# Designing a nanobody against an Ilyobacter FMN-binding domain protein

The target is an FMN-binding domain protein from Ilyobacter: MKKILIGIFVISSLAFGKLQDGKYYVEAEKAEWGWKPFTYMVVKNSEIIEVKHDRKNKKGEIATKDKKYNQSMAKKQGIGIKDAVSKLERDFMKSKDIEEIDSIAGATSTSKEFKAMMRYLVHKAEKGQSGQYKIPNKELK

The starting nanobody, numbered sequentially along its chain, is: QVQLQESGGGLVQAGGSLRLSCAASGNSISDLYVGWYRQAPGKEREFVAAINIDGNTYYADSVKGRFTISRDNAKNTVYLQMNSLKPEDTAVYYCASLLTGYWGQGTQVTVSS

Every structure and binding effect here is computed, not measured.

## CDR1 position 33 and contacts from CDR2 and CDR3

Candidate 1 changes Y to L at position 33. Here's the takeaway: predicted binding deteriorates sharply. In the parent, the best design so far, binder Y33 hydrogen-bonds to the backbone of target G78 and rests against target G78, I79 and D83. Leucine has neither a ring nor a side-chain donor, which may be why this variant cannot be placed reliably on the target.

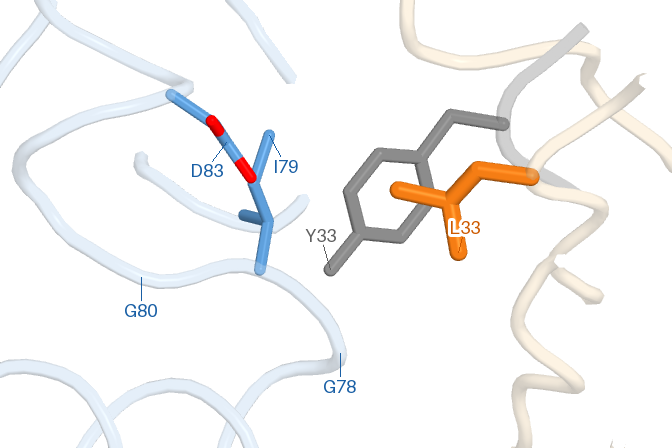
Y to L at position 33, with the old side chain gray, the new one orange, and target G78, I79, G80 and D83 blue. In every panel, a dashed line is a polar contact in that particular model; the text counts only contacts that most of the models share.

Candidate 2, Y to S at position 33 with L to D at position 99, is predicted to render the binder far less potent than the parent. Binder L99 lies against target I79 and K87, and its backbone hydrogen-bonds to K87. Aspartate could in principle pair with that lysine, but both changes remove nonpolar surface, and no dependable complex emerges.

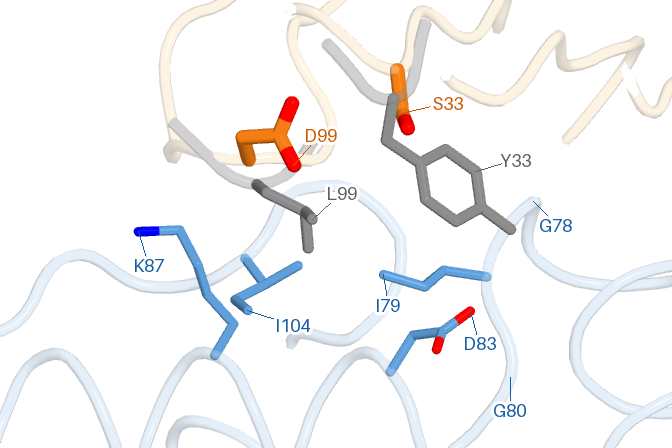
Y to S at position 33 and L to D at position 99, near target G78, I79, D83 and K87.

When you put L to F at position 98 and L to Y at position 99 into the binder for candidate 3, predicted affinity falls steeply. The parent's L98 contacts target A105, while its L99 meets target I79 and K87. Two rings may crowd this area, but their placement is uncertain and neither is tested alone.

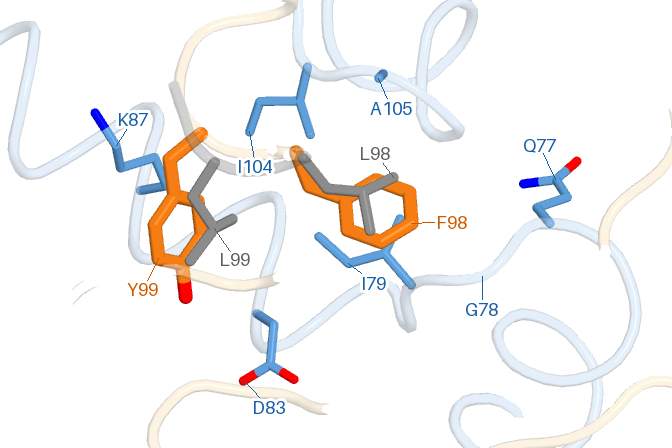
L to F at position 98 and L to Y at position 99, near target I79, K87, I104 and A105.

Model output for candidate 4, Y to M at position 33 with L to G at position 98: severely impaired binding. Methionine cannot donate the hydrogen bond to target G78, and glycine has no side chain to cover target A105. Either loss could explain why no convincing binding mode appears.

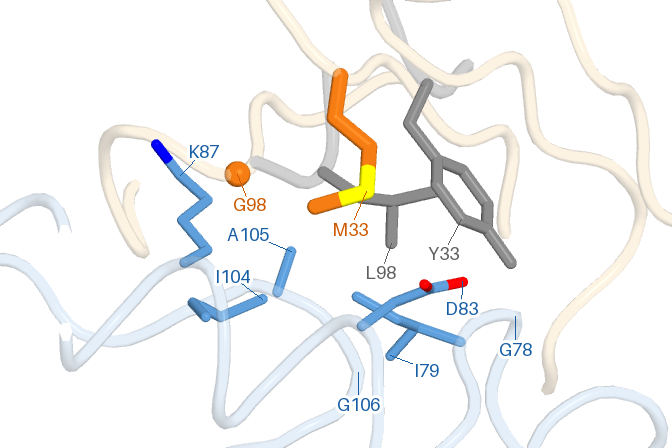
Y to M at position 33 and L to G at position 98, near target G78, I79, D83 and A105.

Under candidate 5's changes, Y to K at position 58 and L to E at position 98, modelled affinity goes far down. Binder Y58 and L98 touch target A74 and A105, respectively. The new contacts are uncertain, but alanine's methyl group is probably a poor neighbour for a charge.

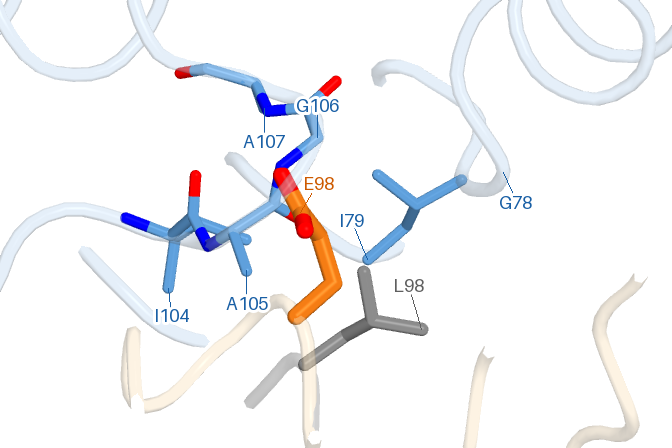
L to E at position 98, laid onto the parent's pose, near target I79, I104, A105 and G106.

Candidate 6 carries only Y to F at position 33, and its predicted engagement with the target fades badly. Phenylalanine keeps the ring and drops just the hydroxyl, yet gives no trustworthy complex. This is the cleanest evidence that the hydrogen bond to target G78 matters.

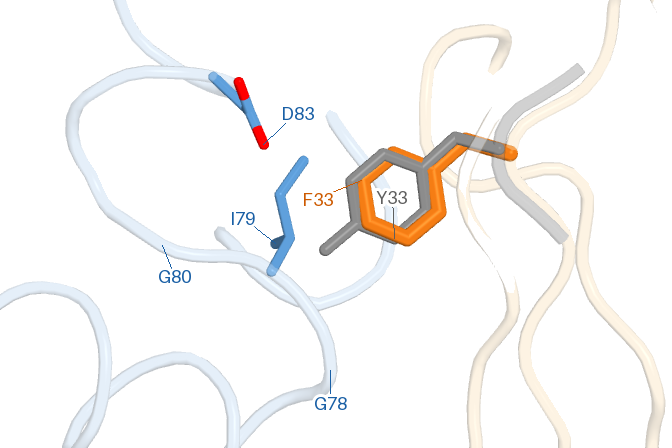
Y to F at position 33, beside target G78, I79, G80 and D83.

The takeaway for candidate 7, L to Q at position 99, is that computed binding deteriorates greatly. Glutamine still has the backbone that bonds to target K87, but the variant finds no reliable position. The likely problem is a polar amide where leucine offers hydrocarbon to target I79 and K87.

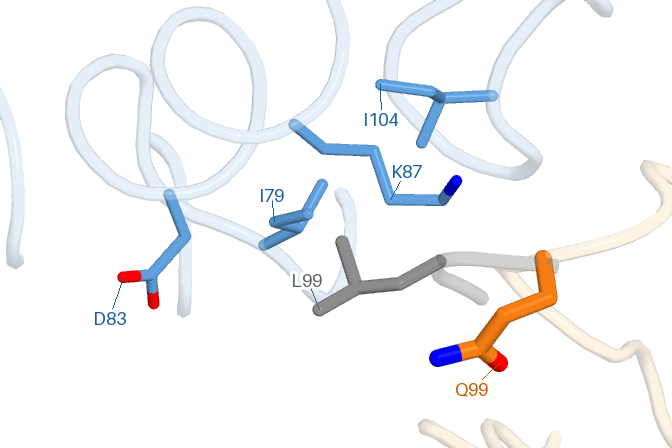
L to Q at position 99, among target I79, D83, K87 and I104.

Candidate 8, Y to A at position 33 with L to K at position 98, is expected to leave the binder much less potent than the parent. Alanine gives up both ring and hydrogen bond at target G78, while lysine brings charge toward target A105. With the bound arrangement unresolved, both remain plausible causes.

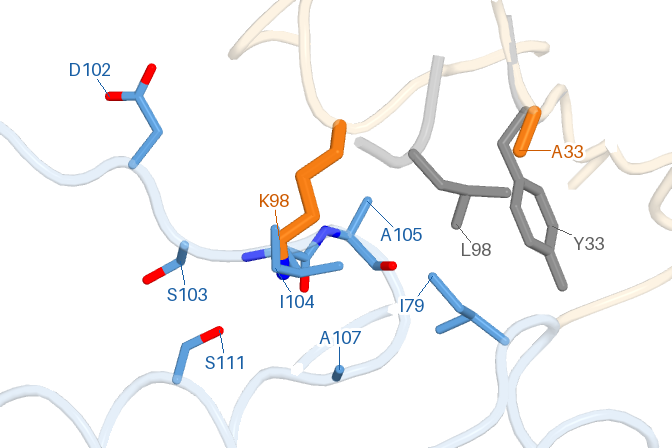
Y to A at position 33 and L to K at position 98, laid onto the parent's pose, with target I79, D102, I104 and A105.

When you put Y to W at position 33 into the binder for candidate 9, predicted affinity rises substantially. W33 keeps the hydrogen bond to the target's G78 backbone and the contacts with I79 and D83. It no longer lies against G78, but binder L98 now does. Tryptophan probably suits the site because it combines an NH donor with a broader ring system. This becomes the parent.

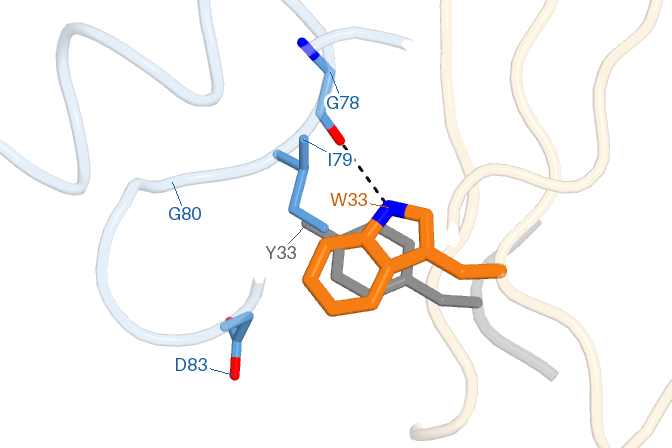
Y to W at position 33, beside target G78, I79, G80 and D83.

## Around CDR3 position 99 and target K87

For candidate 10, W to Y at position 33 with L to V at position 99, the model reports heavily impaired binding. In this parent, L99 touches target K87 and I104 and keeps its backbone bond to K87. Shorter valine may not reach as well, though there is no reliable structure to check. Losing W33 could explain the drop by itself.

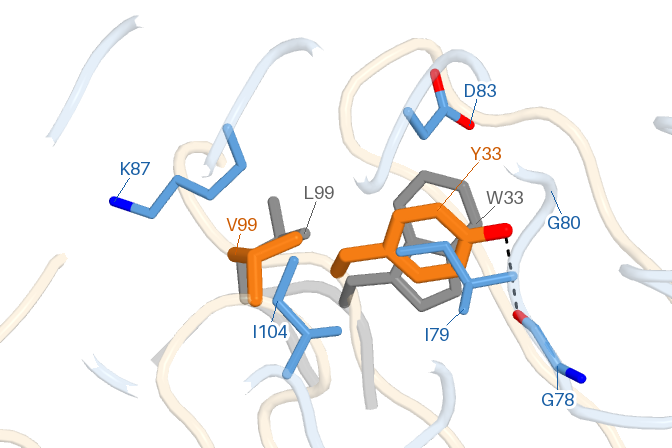
W to Y at position 33 and L to V at position 99, near target G78, I79, K87 and I104.

Under Y to L at position 58 and L to Q at position 99, candidate 11's predicted affinity goes down sharply. The changes remove the ring beside target A74 and put an amide near target K87 and I104, leaving no credible complex. The result echoes candidate 7, so it says little about position 58 alone.

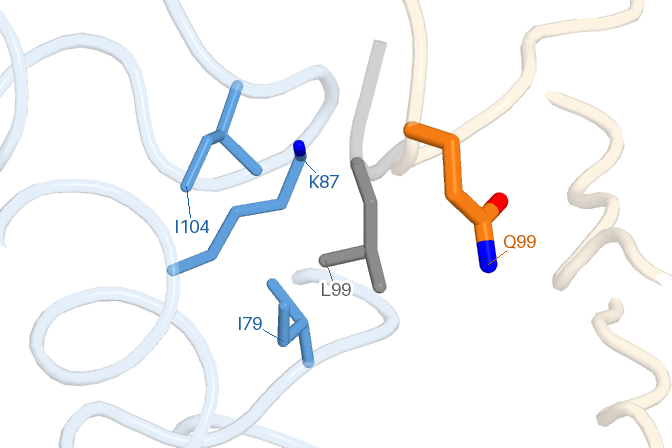
L to Q at position 99, with target I79, K87 and I104.

Candidate 12 combines L to F at position 99 with T to N at position 100, and its modelled engagement intensifies. F99 sits against target I79 and K87, without leucine's I104 contact or backbone bond to K87, and binder L98 loses its contact with target G78. N100, like the threonine before it, only grazes target D102 and S103. A larger nonpolar face at 99 may outweigh the losses, but the two changes are not separated. Both carry forward.

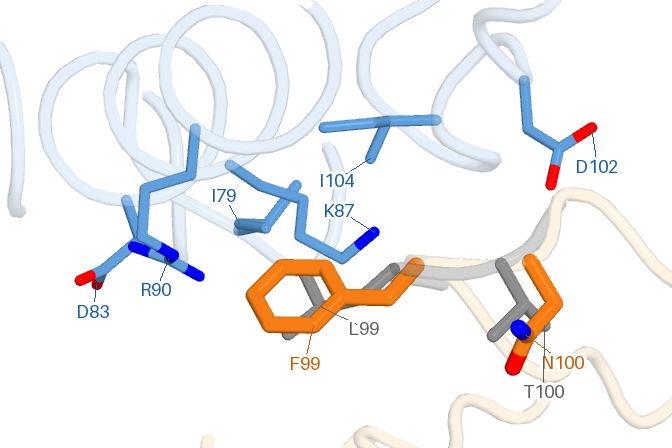
L to F at position 99 and T to N at position 100, near target I79, K87, D102 and I104.

## Target loop D102 to A105 and other contacts

Here's the takeaway for candidate 13, Y to S at position 59 with G to N at position 101: predicted binding improves. Binder position 59 only brushes target K75 with either residue. G101 makes marginal contact with target S103 and A105, whereas N101 settles against S103. A small polar side chain beside serine is a plausible gain, though S59 may also contribute. The new parent includes both.

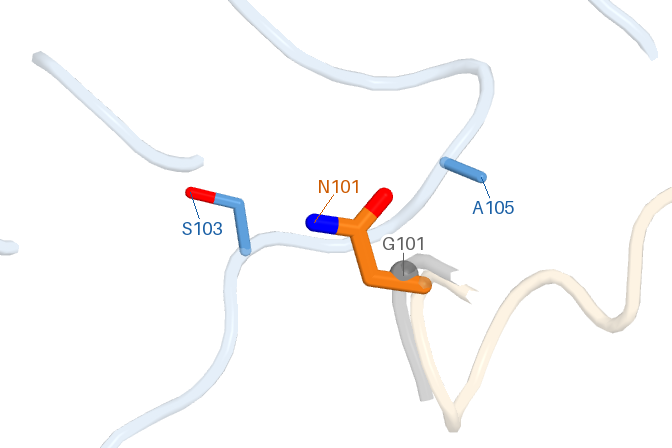
G to N at position 101, beside target S103 and A105.

Candidate 14, W to K at position 33 with L to W at position 98, is predicted to make the binder far less potent than the parent. By now, binder L98 nestles against target I79 and A105 and shares a backbone-to-backbone hydrogen bond with A105. Tryptophan may be too bulky there, while lysine at 33 offers a donor but no ring. The variant cannot be positioned with confidence.

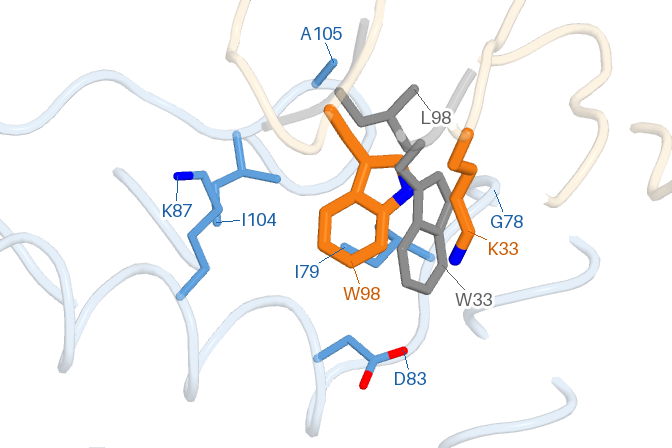
W to K at position 33 and L to W at position 98, near target G78, I79, D83 and A105.

When you put in L to I at position 98 and N to Y at position 100 for candidate 15, computed affinity falls. I98 keeps leucine's contacts, including the backbone bond. Y100 only skims target K87, D102 and S103, much as N100 skims D102. However, binder F99 loses a contact with target I104 that it has in the current parent, so either change may be nudging the loop.

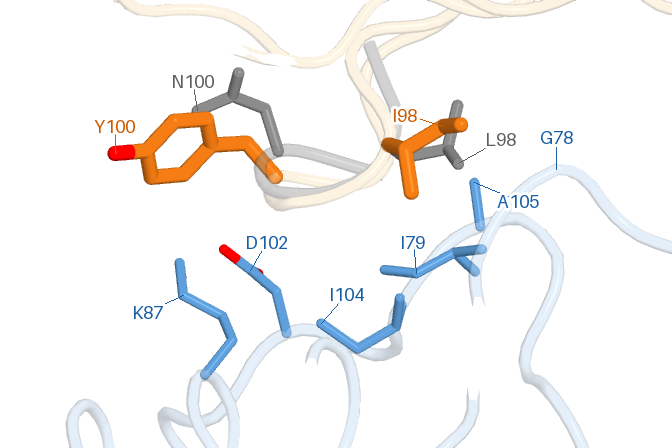
L to I at position 98 and N to Y at position 100, near target I79, K87, D102, I104 and A105.

Model output for candidate 16, S to A at position 97 with N to R at position 100: essentially unaltered binding. Before and after, these positions make only glancing contact with target A105 and D102, respectively. Arginine shows no salt bridge to that aspartate, and the parent stays.

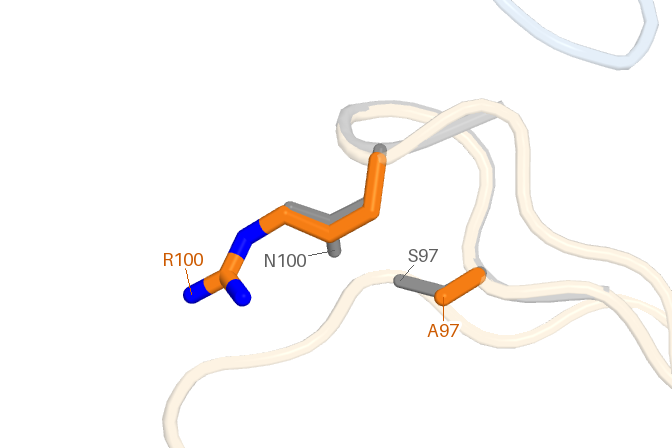
S to A at position 97 and N to R at position 100, with no target residue close enough to draw.

## The whole interface

The best design is candidate 13, predicted to bind far better than the start, with a confidently modelled interface. It differs from the start by W33, S59, F99, N100 and N101: QVQLQESGGGLVQAGGSLRLSCAASGNSISDLWVGWYRQAPGKEREFVAAINIDGNTYSADSVKGRFTISRDNAKNTVYLQMNSLKPEDTAVYYCASLFNNYWGQGTQVTVSS

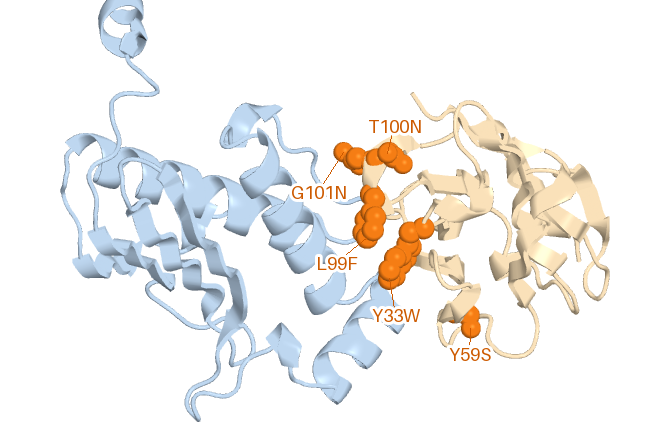
The final complex, with the target pale blue, the binder pale orange, and side chains that differ from the start as orange spheres.

The predictions favor an aromatic hydrogen-bond donor at binder position 33, where one side chain can bond to the target's G78 backbone and cover I79 and D83. Tryptophan does best, followed by tyrosine. In CDR3 they favor leucine at 98, against target I79 and A105, and a nonpolar residue at 99, where the final phenylalanine meets target I79, K87 and I104. Binder N101 adds contact with target S103, although both it and F99 arrive alongside another change.

The rest of the modelled interface comes from retained binder residues. Y37 hydrogen-bonds to the target's Q77 backbone, F47 covers target K75 through G78, Y58 meets target A74, and W103 meets target A105. None is varied alone, so the case for keeping these aromatics rests on their contacts. Positions 59, 97 and 100 sit at the margins.

The predictions argue against losing either the ring or the donor at 33, and against glutamine at 99. On the weaker evidence of paired changes, they also disfavor aspartate at 99 and charge, glycine or bulky rings at 98.